Here the difficulty is a crowded mix of chemistry: a mostly helical surface where greasy side chains sit among lysines, with a few acids and polar groups in between. A binder has to cover the grease without stranding its own charges beside matching ones. The target is MecI, the methicillin resistance regulatory protein, a bacterial repressor that helps control methicillin resistance genes in staphylococci. The binder is an antibody Fv, a heavy and a light variable domain. Nothing here was measured: the structures and the binding effects are all computed.

Target, MecI: MGKKQNKSTQMKPTDGEQEILSALWALEKATVRQVYTELSGKRDVGYTTVLKLMQIMFEKGLLDRDETSRSHMYWPRQKAQVTQRRLVNDFVQKVFGGSTGKLVLNALSTKKATPAEIADIRKMLDEMGADE
Starting antibody, heavy then light: VH: EVQLQQSGAELVRPGALVKLSCKASGFTISTYFMHWVKQRPEQGLEWIGRIFPLEDYKIYDPKFQGKASITADTSSNTAYLQLSSLTSEDTAVYYCARVLPLTEDDYLDYWGQGTSVTVSS VL: DIQMTQSPASLSVSVGETVTITCRASENIGNKLAWYQQKQGKSPQLLVYAASNLADGVPSRFSGSGSGTQYSLKINSLQSEDFGNYYCQHANSDSPITFGGGTKLEIK

Numbering simply counts along each chain, so it won't match the usual antibody schemes. The starting design has no pose that can be trusted, so its contacts are unknown. Each step below is a pair of mutations made on the parent, meaning the best design so far.

Step 1 makes heavy F33H, in the first CDR, and heavy I59T, at the end of the second. Both swap a greasy side chain for a more polar one, and what the old residues touch can't be said. The F33H/I59T variant's predicted grip on the target is looser than before. There is still no reliable pose, so the contacts don't explain it; losing greasy surface at two positions is a plausible cause. The parent remains the starting design.

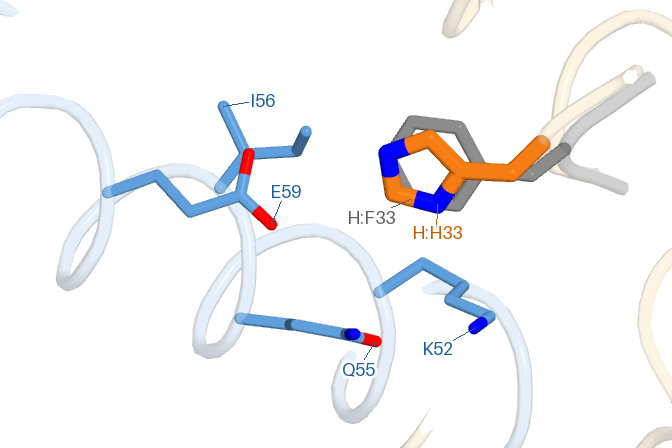
Heavy F33H, with the old side chain in gray, the new one in orange, and target residues K52, Q55, I56 and E59 in blue. Dashes in these pictures mark polar contacts in a single prediction; the text follows the consensus of the predictions, so the two can differ.

Step 2 returns to heavy 33 with F33L, and adds heavy Y57F in CDR2. The first trades an aromatic ring for a smaller, branched greasy chain; the second only removes a hydroxyl. The old contacts are again unknown. Looking at F33L with Y57F, the predicted binding verdict is favorable. Now a usable pose appears: L33 packs against target I56, and F57 lies against target I56 and K60. A likely reason is that both new side chains are purely nonpolar and meet a greasy target residue. This pair becomes the parent.

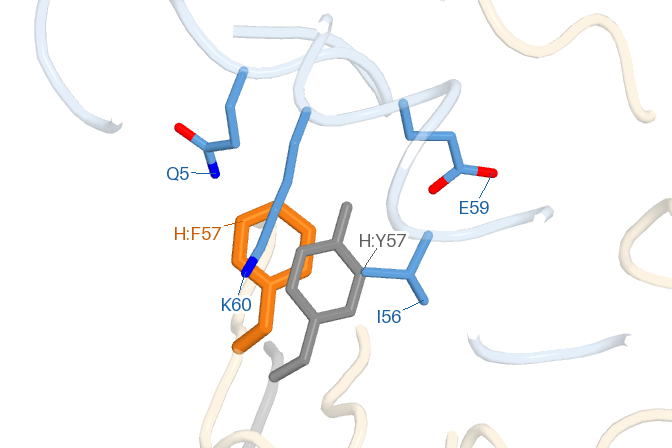
Heavy Y57F, shown with target residues Q5, I56, E59 and K60.

Step 3 combines heavy L33F, which puts the original phenylalanine back, with heavy I59M. In the parent, L33 packs on target I56, while I59 packs on target K3 and Q5. Flag on L33F with I59M: possible affinity loss, and a large one by prediction. The pose is no longer trustworthy, so there are no new contacts to read. The bulkier ring at 33 may fit less well, but I59M changed too and could share the blame. The parent is unchanged.

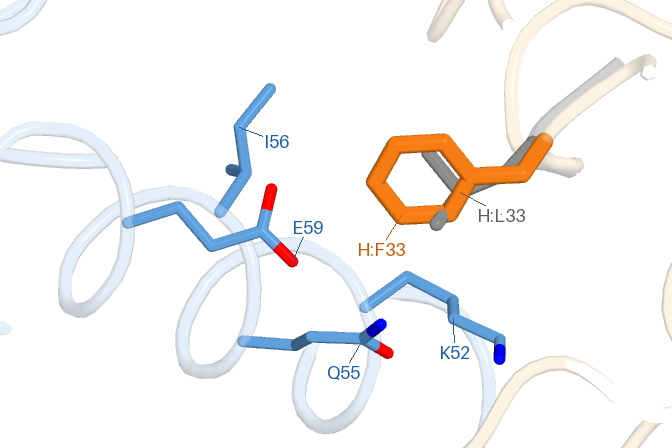
Heavy L33F, shown with target residues K52, Q55, I56 and E59.

Step 4 pairs heavy L54G in CDR2 with heavy E104D in CDR3. L54 packs on target L53. E104 packs on target L51, H72 and Y74, and hydrogen-bonds to H72 and Y74. What L54G with E104D is predicted to do to binding is weaken it, by a wide margin. No dependable pose survives. Glycine has no side chain to cover L53, which probably hurts, though this step alone can't separate that from the shortened acid. The parent stays put.

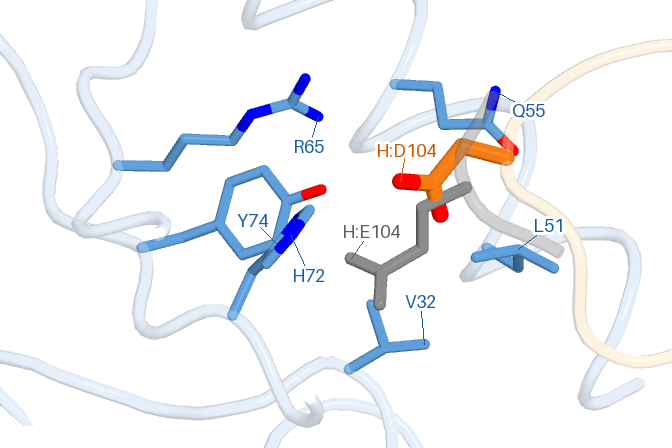
Heavy E104D, shown with target residues V32, L51, Q55, R65, H72 and Y74.

Step 5 makes two conservative mutations, heavy T31S in CDR1 and heavy D105E in CDR3. T31 packs on target T49, and D105 forms a salt bridge with target R65. The effect of T31S with D105E on predicted binding, judged against the parent, is an improvement. S31 still packs on T49 and now hydrogen-bonds to it as well, while E105 keeps the salt bridge to R65. The extra hydrogen bond may be what helps, but the longer acid can't be ruled out. One blemish is that heavy R50 now sits near target K3, positive beside positive. Both mutations are carried forward.

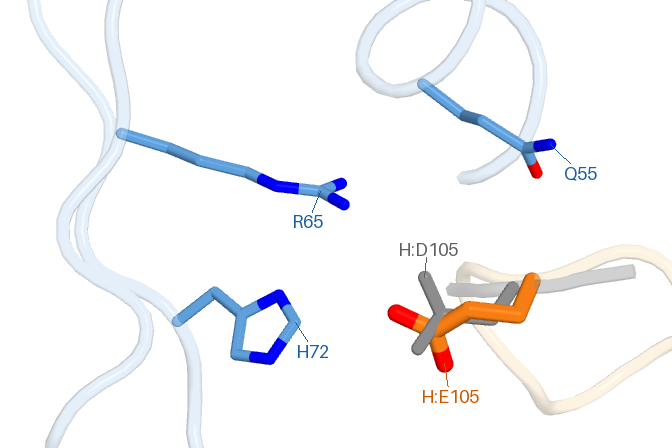
Heavy D105E, shown with target residues Q55, R65 and H72.

Step 6 tries heavy E104D again, this time with its CDR3 neighbor T103S. T103 hydrogen-bonds to target K52 through its backbone, and E104 has the same L51, H72 and Y74 contacts as before. The T103S/E104D variant's predicted grip on the target is no tighter or looser than before. S103 keeps the backbone bond. D104 still reaches H72 and Y74, adds a salt bridge to target R65, and gives up its packing on Y74. Keeping the negative charge probably keeps most of the interaction. It also makes L54G the likelier culprit in step 4, although the parent has changed since then. Neither mutation is kept.

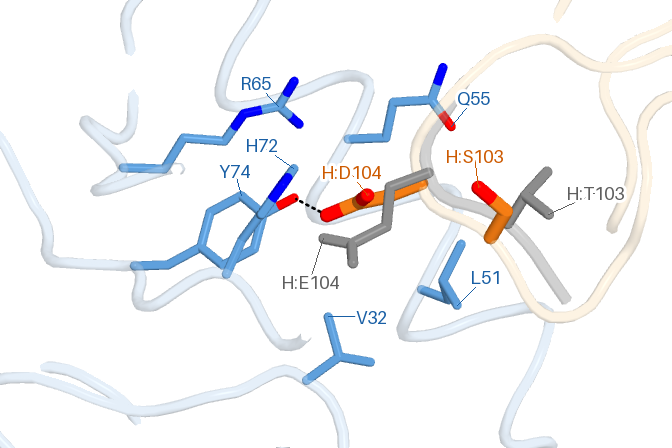
Heavy T103S and E104D, shown with target residues V32, L51, Q55, R65, H72 and Y74.

Step 7 makes heavy F52I in CDR2 and heavy E105Q in CDR3. F52 packs across target K52, L53 and I56; E105 holds the salt bridge to target R65. Looking at F52I with E105Q, the predicted binding verdict is strongly unfavorable. The pose can't be relied on any more. Glutamine has no charge to pair with R65, and isoleucine has no ring to spread over the K52 to I56 patch; either loss could matter, and the step doesn't separate them. The parent stands.

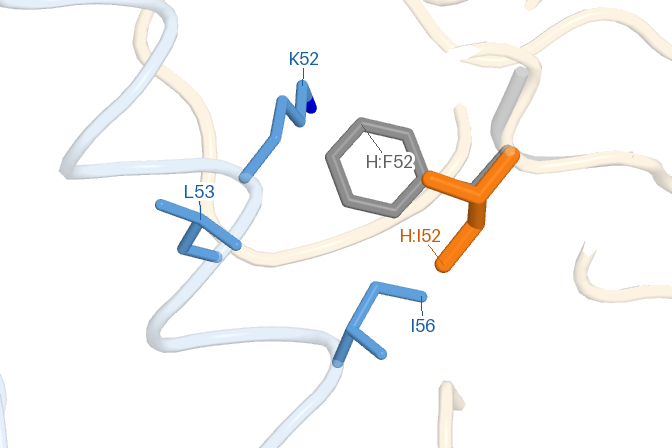
Heavy F52I, laid onto the earlier design's pose, with target residues K52, L53 and I56.

Step 8 takes two greasy CDR2 residues and makes heavy L54I and heavy F57A. L54 packs on target L53, and F57 on target I56 and K60. Flag on L54I with F57A: possible affinity loss, by prediction. I54 makes only a slight contact with target T49, and A57 has no lasting contact at all. The hydrogen bond from S31 to T49 goes too. Alanine is probably just too small to cover I56, with L54I perhaps adding to the damage. The parent is kept.

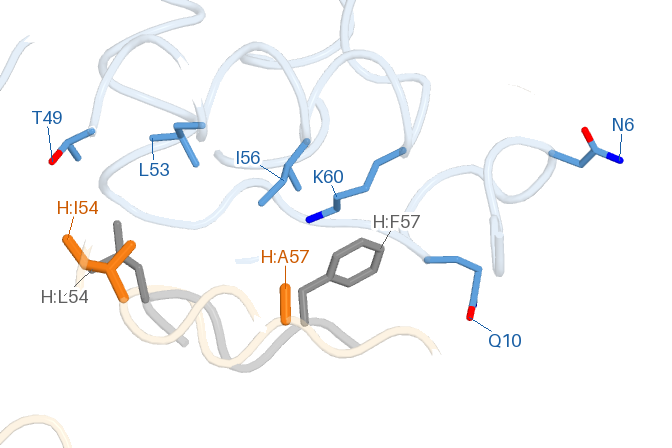
Heavy L54I and F57A, shown with target residues N6, Q10, T49, L53, I56 and K60.

Step 9 removes two acids from CDR3 with heavy E104P and heavy D106A. E104 packs on target L51, H72 and Y74 and hydrogen-bonds to the last two. D106 has a salt bridge to target K3 and a hydrogen bond to Q55, though it also sits near the like-charged E59. What E104P with D106A is predicted to do to binding is weaken it severely. There is no reliable pose to inspect. Neither proline nor alanine has a side chain that can replace those polar contacts, which is the simplest explanation. The parent doesn't change.

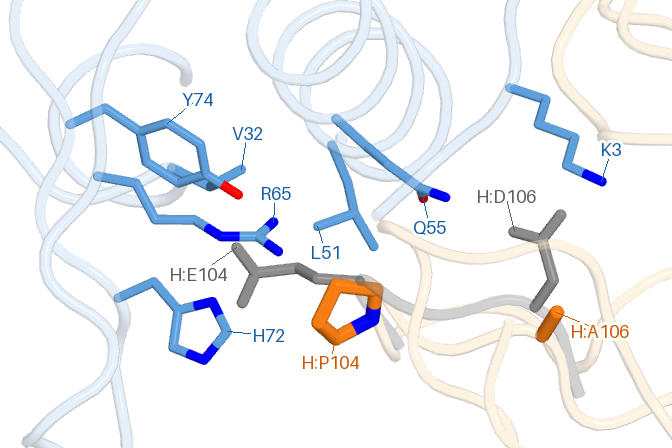
Heavy E104P and D106A, shown with target residues K3, V32, L51, Q55, R65, H72 and Y74.

Step 10 reverses an earlier change with heavy S31T and adds heavy F57H. S31 hydrogen-bonds to target T49 and packs on it; F57 packs on target I56 and K60. The effect of S31T with F57H on predicted binding, judged against the parent, is a reduction. T31 only grazes T48, T49 and K52, without the hydrogen bond. H57 still packs on I56 and K60, but histidine is more polar than phenylalanine and so probably suits I56 less. Both mutations are dropped.

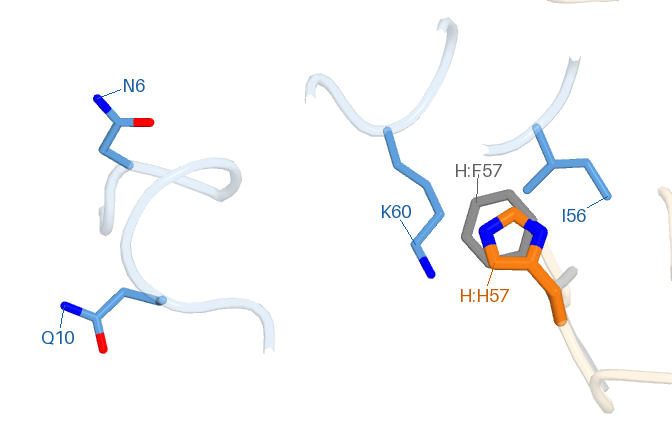
Heavy F57H, shown with target residues N6, Q10, I56 and K60.

Step 11 puts an acid into CDR1 with heavy Y32E and brings back heavy T103S. Y32 packs on target T48, and T103 makes its backbone hydrogen bond to target K52. The Y32E/T103S variant's predicted grip on the target is tighter than before. E32 touches T48 and K52 only lightly, and S103 keeps the backbone bond. Elsewhere, heavy L100 gains a backbone hydrogen bond to K52, E105 gains one to H72, and R50 no longer crowds K3. A negative charge near K52 may help, but the contact is too light to be sure. Both mutations join the parent.

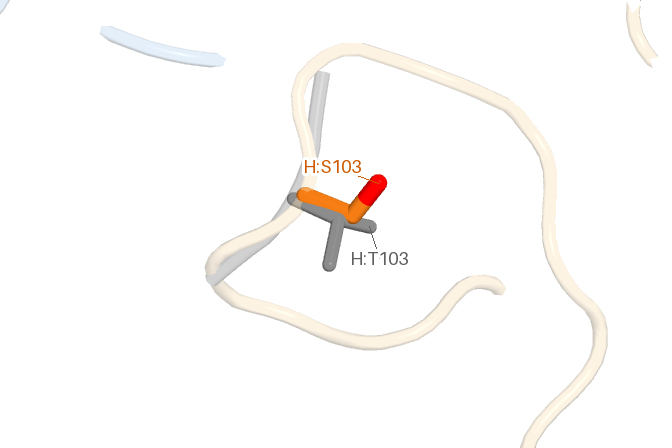
Heavy T103S, where no target residue is close enough to be drawn.

Step 12 stays in CDR3 with heavy P101E and heavy S103G. P101 lightly touches target T48, L51 and K52, while S103 has the backbone hydrogen bond to K52. Looking at P101E with S103G, the predicted binding verdict is heavily unfavorable. E101 touches the same three residues just as lightly, with no salt bridge to K52. G103 loses its hydrogen bond and merely brushes L51, K52 and Q55. Swapping proline for glutamate and serine for glycine probably makes the loop more flexible, which could explain the lost bond. The parent is retained.

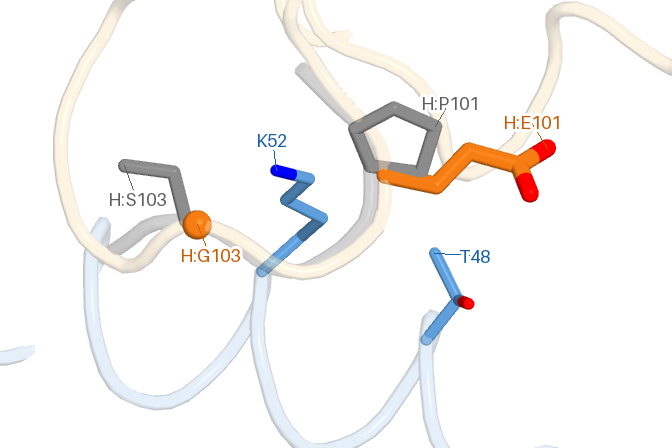
Heavy P101E and S103G, shown with target residues T48 and K52.

Step 13 pairs heavy E104N with a first light-chain change, A91W in CDR3. E104 packs on target L51, H72 and Y74 and hydrogen-bonds to Y74; light A91 makes a backbone hydrogen bond to target K3. Flag on E104N with light A91W: possible affinity loss, by prediction. N104 packs on H72 alone, and W91 trades its K3 bond for faint contact with Q55 and E59. Asparagine is shorter and uncharged, and tryptophan is very bulky, so either could be responsible. The parent holds.

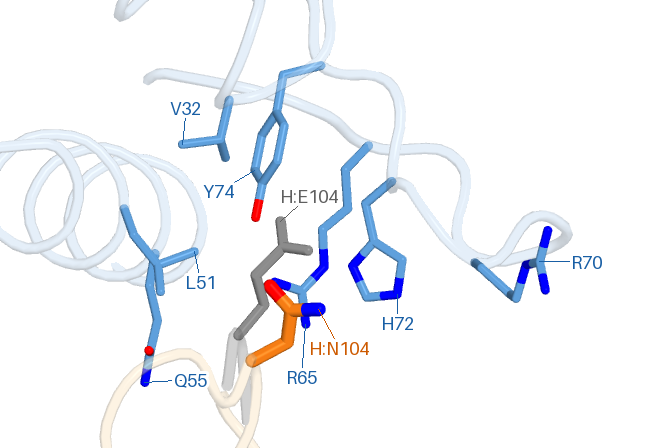
Heavy E104N, shown with target residues V32, L51, Q55, R65, R70, H72 and Y74.

Step 14 makes heavy F57R and light K32T, the latter in light CDR1. F57 packs on target Q5, I56 and K60. Light K32 has a salt bridge to target E67, though it also lies near the like-charged R65. What F57R with light K32T is predicted to do to binding is weaken it drastically. R57 still packs on I56 and K60 but loses Q5, and T32 has no stable contact. Arginine brings a positive charge up to K60, and threonine can't pair with E67, so both changes look costly on charge grounds. Neither is adopted.

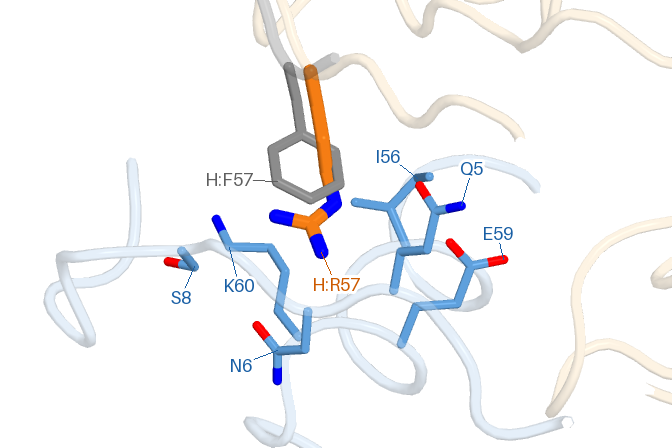
Heavy F57R, shown with target residues Q5, N6, S8, I56, E59 and K60.

The overall best is therefore the parent from step 11. It carries T31S, Y32E, F33L, Y57F, T103S and D105E, all in the heavy chain, and is predicted to bind far better than the start, with moderate confidence in its pose.

Final antibody, heavy then light: VH: EVQLQQSGAELVRPGALVKLSCKASGFTISSELMHWVKQRPEQGLEWIGRIFPLEDFKIYDPKFQGKASITADTSSNTAYLQLSSLTSEDTAVYYCARVLPLSEEDYLDYWGQGTSVTVSS VL: DIQMTQSPASLSVSVGETVTITCRASENIGNKLAWYQQKQGKSPQLLVYAASNLADGVPSRFSGSGSGTQYSLKINSLQSEDFGNYYCQHANSDSPITFGGGTKLEIK

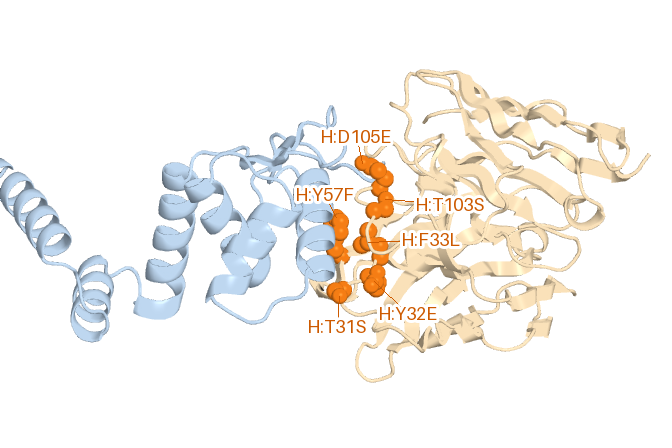
The whole final complex, with the target in pale blue, the binder in pale orange, and the side chains that differ from the start as orange spheres.

So what does this target want from a binder? The predictions favor a greasy heavy-chain core over target K52, L53, I56 and K60, built from L33, F52, L54 and F57. Position 57 is the best tested: alanine, histidine and arginine all came with losses, though always alongside another mutation. At 33, leucine looks better than phenylalanine or histidine, with the same caveat.

Around that core, the predictions favor acids in heavy CDR3. E105 pairs with R65, and its one neutral replacement, glutamine, came with a large loss. E104 serves L51, H72 and Y74; aspartate looks tolerable there, while asparagine and proline arrived with losses. D106 is probably worth keeping too, though it was only tested together with E104P. Serine or threonine at 103 keeps the backbone bond to K52, which glycine lost. Serine at 31 suits T49, and light K32 answers E67.

What to avoid, as far as these paired steps can show, is shrinking or charging the greasy core, neutralizing the CDR3 acids, or putting new positive charge next to the target's lysines.